The target, a toxin from Shewanella: MPHYDLNTVKALAISTLNIVMSRSSRRDRTNLGYEMIDVQACILGLSEDQFHKTYDYEPHPADSYKISYLLNGQEHPDDLYIKFYIGSNQQLILQVLSFHSDR

The starting binder, a nanobody: QVQLQESGGGLVQAGGSLRLTCALSERSLRGYFFGWFRQPPGKEREFVASLFWGADFTHYTDSVKGRFTISRDNAENTLYLQMNSLKTEDTAVYYCAAVKGNGDYSAESYDYWGQGTQVTVSS

Here is the predicted structure of the unmutated complex.
Amino acid sequence: MPHYDLNTVKALAISTLNIVMSRSSRRDRTNLGYEMIDVQACILGLSEDQFHKTYDYEPHPADSYKISYLLNGQEHPDDLYIKFYIGSNQQLILQVLSFHSDR
Amino acid sequence: QVQLQESGGGLVQAGGSLRLTCALSERSLRGYFFGWFRQPPGKEREFVASLFWGADFTHYTDSVKGRFTISRDNAENTLYLQMNSLKTEDTAVYYCAAVKGNGDYSAESYDYWGQGTQVTVSS
Repeated sequence: MPHYDLNTVKALAISTLNIVMSRSSRRDRTNLGYEMIDVQACILGLSEDQFHKTYDYEPHPADSYKISYLLNGQEHPDDLYIKFYIGSNQQLILQVLSFHSDR
Repeated sequence: QVQLQESGGGLVQAGGSLRLTCALSERSLRGYFFGWFRQPPGKEREFVASLFWGADFTHYTDSVKGRFTISRDNAENTLYLQMNSLKTEDTAVYYCAAVKGNGDYSAESYDYWGQGTQVTVSS
């Protein structure tokens, strides 16, 4: 179902240096109050049942997931939408990290 | 900053079980990978297993898959390695280790180390 094998995605995410954020996803991360280690935790915690859909973009298709993440010290988890692809240099390119808009 | 102390090593017969414990000094472990490494007699330190504290993510070297389980207890601030079906080849000094942000499967990537605990598996 996902375009990118989730084990491959997680193997890249074991280092935050392999996670690159778009301008919009960096803005969203800042608004969420997340550090790169929180972004890393979101990715390492992915499961296939959270998969939403694949977007058939050129040159790289993107996979999206709907997840729930509890930032340390928070009372309630954030409902998030995350979308990414694997770039040609074996980096995980995070295109979107945003609140699920219906909240 | 993270202090680590292993315990639970000892002498055990082949086929037996042993649980190693790693006490962690740091209370905020967000972003940390924790690993178990071992150094067999006359060999270099090698990766055994790792987990990421903030998510359900674990990884095992092939020779221990299905026999060893890495786990944690958030309330006790403790890392475990459950070792079942032990073989004489598992004889080594076992170390727990920690690193923030980069948990690749090499000893060189880990910043904080315990003193080690000896595991000896007799035939």

The site centered on the target's helical residues K10, I14, T16, I37, D38, Q40, A41 and L44. The binder's CDR1 reached target I37 and D38, CDR2 covered target L44, and CDR3 ran along target I14 to T16. Numbering is sequential along each chain and follows no antibody scheme.

All structures and outcomes were computed predictions rather than measurements. Each trial changed the best binder so far, called the reference.

## Trial 1

The changes were G to Y at position 31 and A to V at position 55. The glycine had grazed target I37 and Q40, and the alanine had rested on target L44. The variant was predicted to bind more tightly and became the reference.

Binder Y31 lay against target I37, D38 and N72, hydrogen-bonding to D38, while binder V55 covered target A41, L44 and G45. Binder R30 traded its contact with target I37 and salt bridges to E35 and D38 for a hydrogen bond to the target's L70 backbone. Together, the larger side chains probably filled unused space.

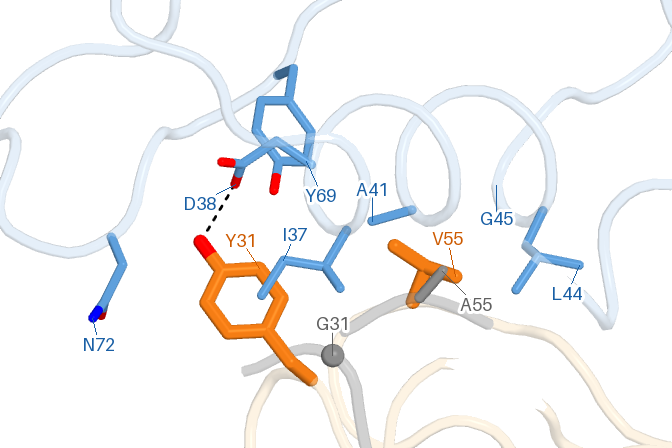
G to Y at position 31 and A to V at position 55, with old side chains gray, new ones orange, and target residues including D38 and L44 blue. In every panel, a dashed line is a polar contact in that particular model; the text counts only contacts that most of the models share.

## Trial 2

Next came D to H at position 56, which had grazed target L44, and G to R at position 101, whose backbone had hydrogen-bonded to target T16 and Q40. The pair improved predicted binding and was carried forward.

Binder H56 remained peripheral, and Y31 lost contact with target N72. Binder R101 kept both bonds and added packing against target T16 and I37, a plausible source of the gain.

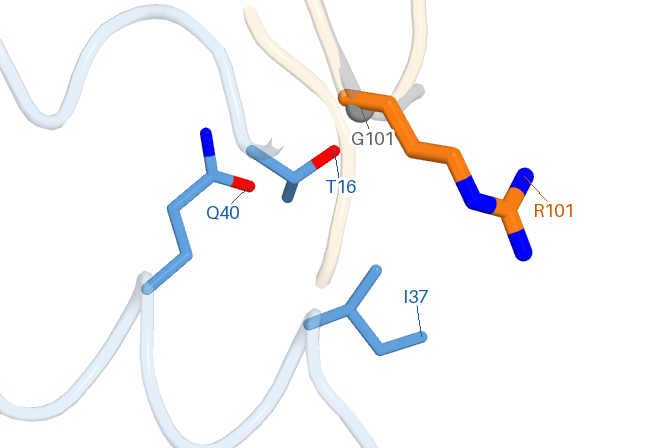
G to R at position 101, with target T16, I37 and Q40.

## Trial 3

F to Y at position 57 accompanied N to S at position 102. The phenylalanine had covered target K10, I14 and L44, and the asparagine had touched target S15. Predicted binding was judged worse, so the reference stayed. Both replacements kept these contacts, leaving the loss unexplained.

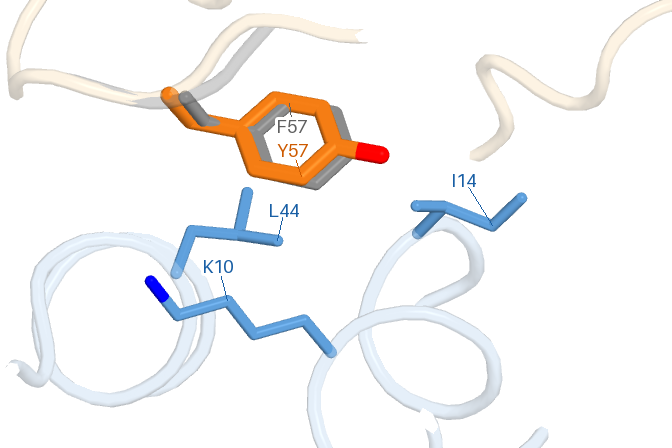
F to Y at position 57, with target K10, I14 and L44.

## Trial 4

N to S at position 102, beside target S15, was paired with G to D at position 103, whose backbone had hydrogen-bonded to that of target I14. The mutant was expected to bind far less avidly and was dropped. It could not be placed reliably, perhaps because the loop needed glycine's conformational freedom.

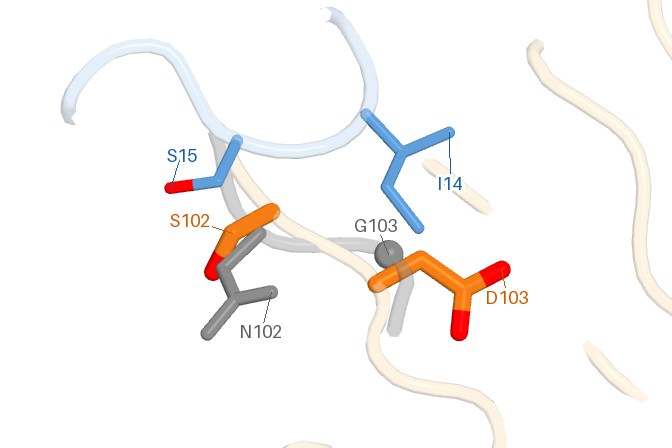
N to S at position 102 and G to D at position 103, with target I14 and S15.

## Trial 5

V to A at position 55 and N to G at position 102 trimmed residues that had touched target A41, L44 and G45, and target S15, respectively. The predicted verdict was much worse binding, and neither was kept. No dependable structure emerged. Since the starting binder had accommodated A55, a loosened CDR3 was the likelier cause.

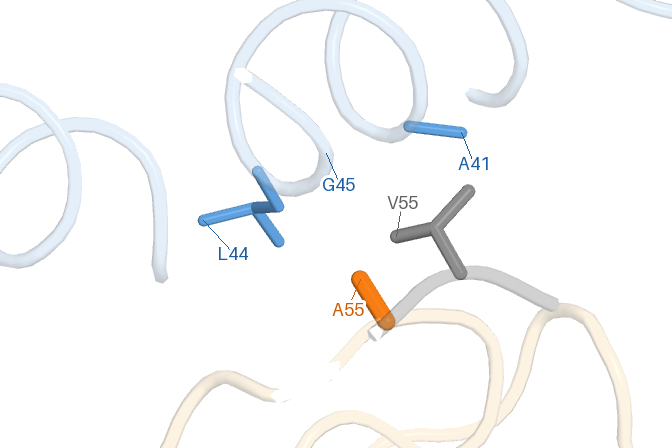
V to A at position 55, with target A41, L44 and G45.

## Trial 6

R to G at position 101 and N to G at position 102 removed side chains lying against target T16, I37 and S15. The modelled complex held far less tightly, and the reference stood.

Both glycines only brushed the target, and binder G103 lost its bond to target I14, although binder Y31 regained target N72. Three consecutive glycines may have made the loop too flexible.

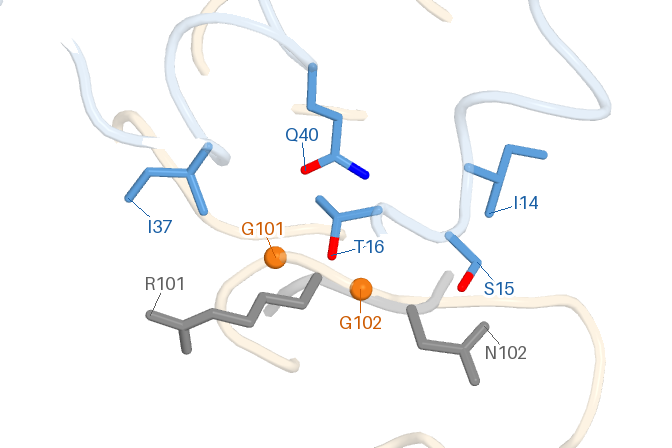
R to G at position 101 and N to G at position 102, with target I14, S15, T16, I37 and Q40.

## Trial 7

H to K at position 56 joined F to W at position 57. The histidine had skimmed target K10, L44 and G45, while the phenylalanine had covered target K10, I14 and L44. The pair had essentially no effect on predicted binding and was not adopted.

Binder W57 preserved the ring's contacts, K56 grazed target L44, and binder Y31 regained target N72. This patch apparently accepted a larger aromatic ring.

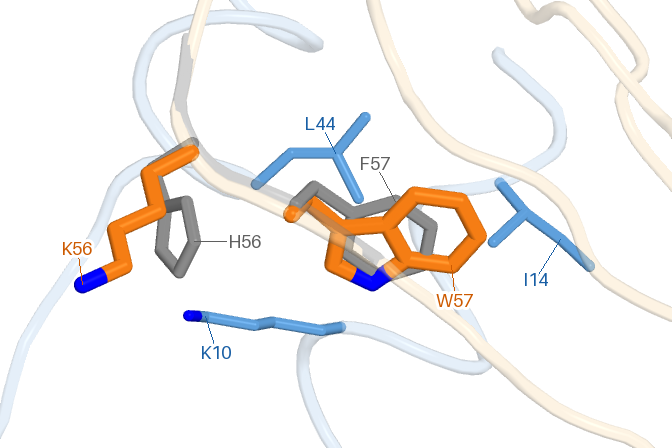
H to K at position 56 and F to W at position 57, with target K10, I14 and L44.

## Trial 8

R to M at position 30 came with G to P at position 103. The arginine had hydrogen-bonded to target Y69 and L70 and touched N72; the glycine had bonded to target I14. Computed binding was judged far worse, and both were discarded.

Placement was uncertain. Methionine's side chain and proline's backbone cannot donate hydrogen bonds, and either may have mattered.

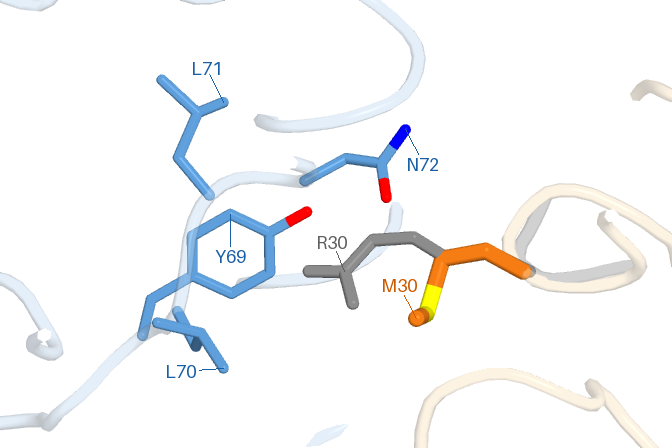
R to M at position 30, overlaid on the reference pose, with target Y69 to N72.

## Trial 9

R to N at position 30 and R to L at position 101 replaced arginines lying against the target's Y69 to N72 stretch and its T16 and I37, respectively. The mutant was expected to bind much less avidly and was set aside. No reliable arrangement was found; lost reach or charge may have contributed.

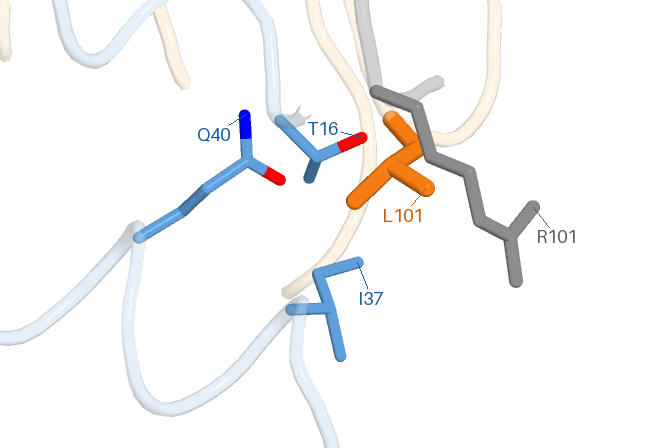
R to L at position 101, with target T16, I37 and Q40.

## Trial 10

V to R at position 55, which had covered target A41, L44 and G45, accompanied H to M at position 56, which had scarcely met the target. The computed verdict was greatly worsened binding, leaving the reference in place. The geometry was unresolved, but arginine was plausibly too bulky and polar for this nonpolar patch.

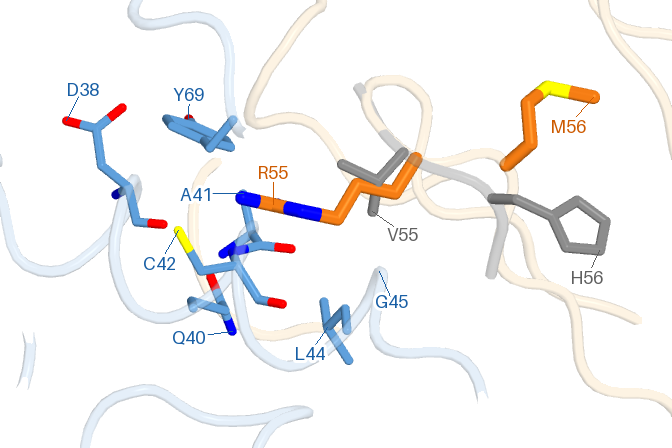
V to R at position 55 and H to M at position 56, overlaid on the reference pose near target A41, L44 and G45.

## Trial 11

F to R at position 57 removed the ring over target K10, I14 and L44, while R to L at position 101 altered the residue against target T16 and I37. The variant was predicted to bind far less tightly and was rejected. It lacked a trustworthy placement, possibly because a positive charge suited target K10 and its hydrophobic neighbors poorly.

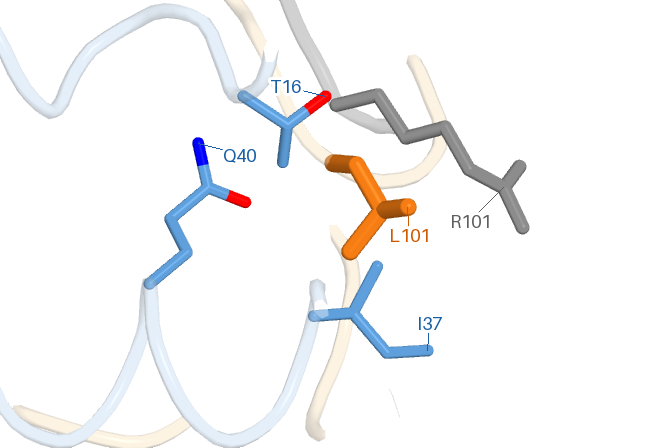
R to L at position 101, overlaid on the reference pose, with target T16, I37 and Q40.

## Trial 12

Y to G at position 31 and R to G at position 101 removed side chains that had shared target I37 and touched target D38 and T16, respectively. The pair weakened predicted binding and was not kept.

Binder G31 made only glancing contact, G101 retained its backbone bonds, and R30 returned to its starting salt bridges. Lost packing around target I37 probably contributed.

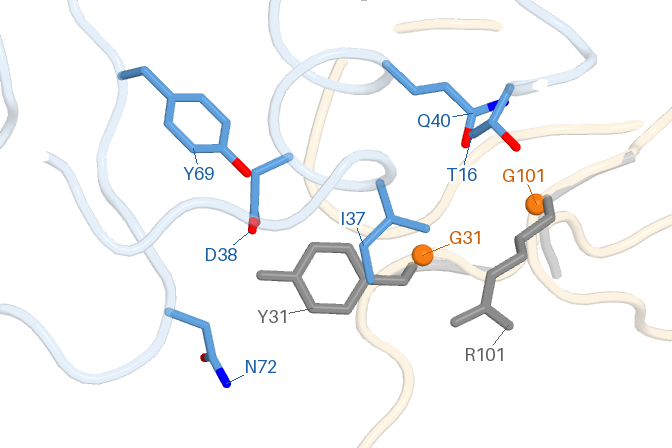
Y to G at position 31 and R to G at position 101, near target T16, I37 and D38.

## Trial 13

N to S at position 102, against target S15, was combined with G to S at position 103, the backbone partner of target I14. Modelled binding was judged far worse, and the reference remained.

Binder S102 still touched target S15, and binder Y31 regained target N72, but the backbone bonds to target I14, T16 and Q40 vanished. Since S102 had left them intact in trial 3, a side chain at 103 probably displaced the loop.

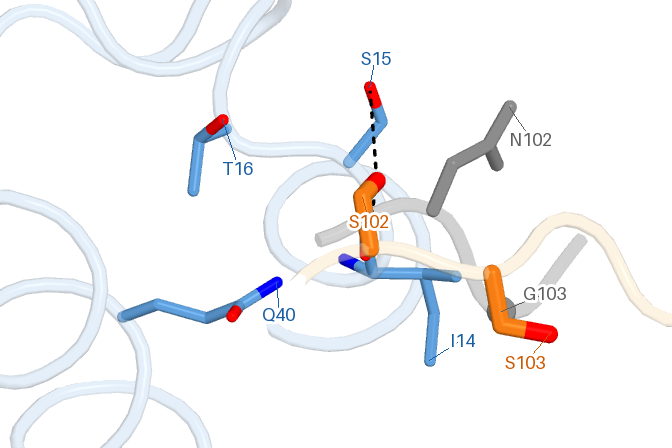
N to S at position 102 and G to S at position 103, with target I14, S15, T16 and Q40.

## Trial 14

F to N at position 52 and V to H at position 55 altered two residues resting on target A41 and L44. The mutant was expected to bind far less avidly and was dropped. No credible complex emerged, perhaps because polar groups now faced a hydrophobic surface.

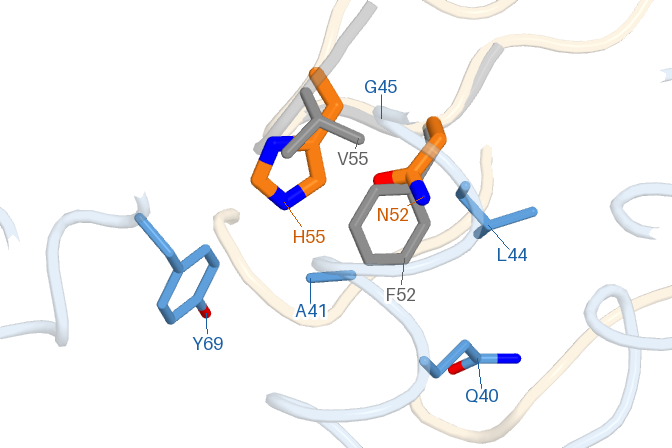
F to N at position 52 and V to H at position 55, overlaid on the reference pose near target A41 and L44.

## Trial 15

F to Y at position 57, over target K10, I14 and L44, joined N to T at position 102, beside target S15. The predicted verdict was worse binding, and neither was retained. The contacts persisted, and binder T102 even added a hydrogen bond to target S15, so they did not explain the decline.

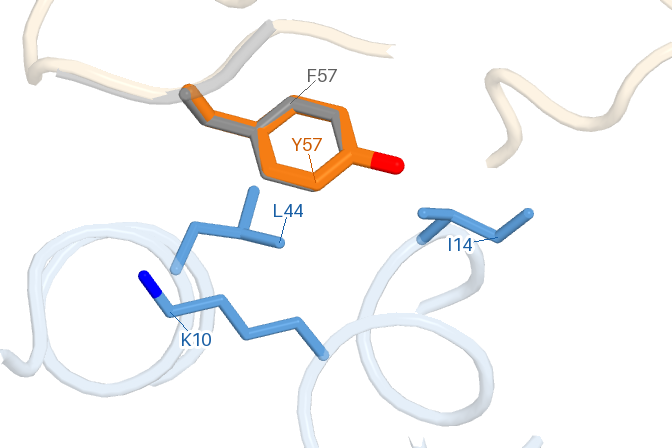
F to Y at position 57, with target K10, I14 and L44.

## Trial 16

R to I at position 30, which had bonded to target Y69 and L70, accompanied F to W at position 52, over target A41 and L44. The complex was predicted to hold far less tightly, and the reference stood. Its structure was uncertain; lost hydrogen bonds or crowding could have been responsible.

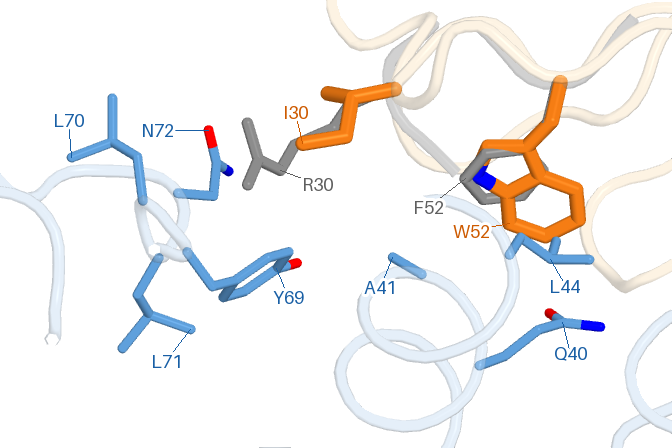
R to I at position 30 and F to W at position 52, overlaid on the reference pose near target A41, L44, Y69 and L70.

## Trial 17

F to V at position 52 and V to I at position 55 reshaped the surface covering target A41 and L44. The pair sharply weakened predicted binding and was discarded. The binder could not be positioned with confidence, suggesting that shape mattered as well as hydrophobicity.

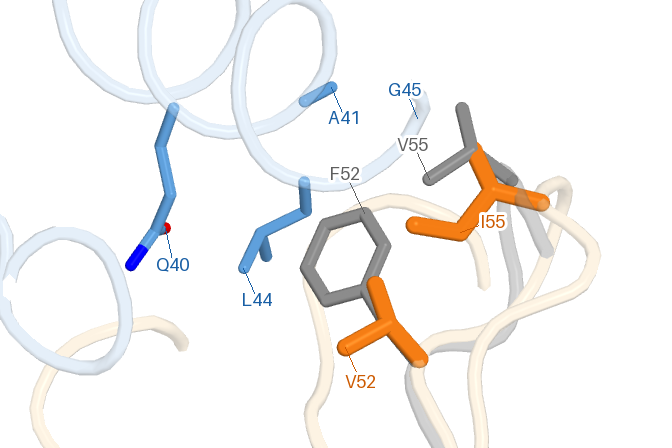
F to V at position 52 and V to I at position 55, overlaid on the reference pose near target A41, L44 and G45.

## Trial 18

F to I at position 57, over target K10, I14 and L44, came with R to K at position 101, against target T16 and I37. Predicted binding was judged far worse, and neither was adopted.

Binder I57 only grazed target K10 and L44. Binder K101 kept its backbone bonds but lost packing on target T16. Binder V55 left target A41, while binder Y31 regained target N72. Thinner packing overall was the likely cause.

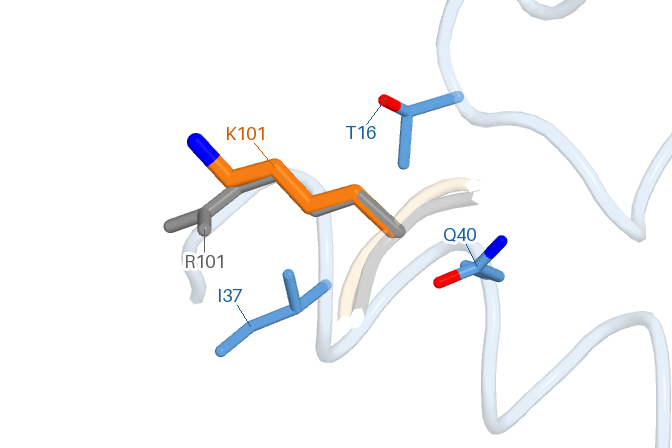
R to K at position 101, with target T16, I37 and Q40.

## What the target wants

The best design came from trial 2: QVQLQESGGGLVQAGGSLRLTCALSERSLRYYFFGWFRQPPGKEREFVASLFWGVHFTHYTDSVKGRFTISRDNAENTLYLQMNSLKTEDTAVYYCAAVKRNGDYSAESYDYWGQGTQVTVSS

It carried Y31, V55, H56 and R101 and was predicted, with a confidently modelled interface, to bind far better than the start.

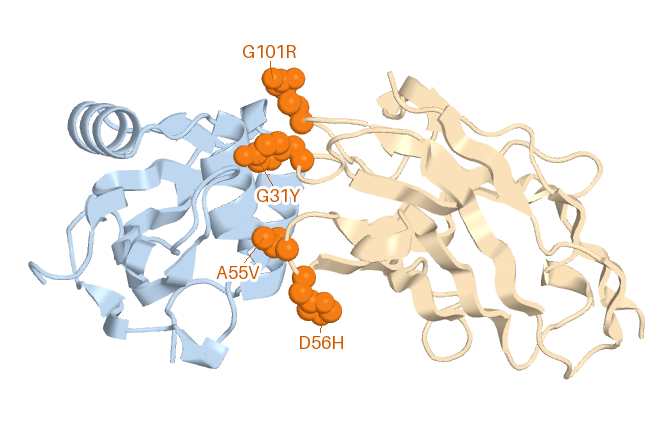
The final complex, with the target pale blue, the binder pale orange and the changed side chains as orange spheres.

Because changes came in pairs, individual preferences remain inferences. The predictions favored hydrophobic cover around target I14, A41 and L44, supplied by binder F52, a compact V55, and phenylalanine or tryptophan at 57, alongside the unvaried F33 and Y105. They also favored binder Y31 and R101 against target I37, with binder R30 hydrogen-bonding to target Y69 and L70. Binder position 56 made little contact.

In CDR3, they favored R101, N102 and G103, with backbone bonds to target I14, T16 and Q40. They argued against a side chain at binder position 103, a run of glycines in that loop, replacing R30 or F52, larger residues at 55, and nonaromatic ones at 57.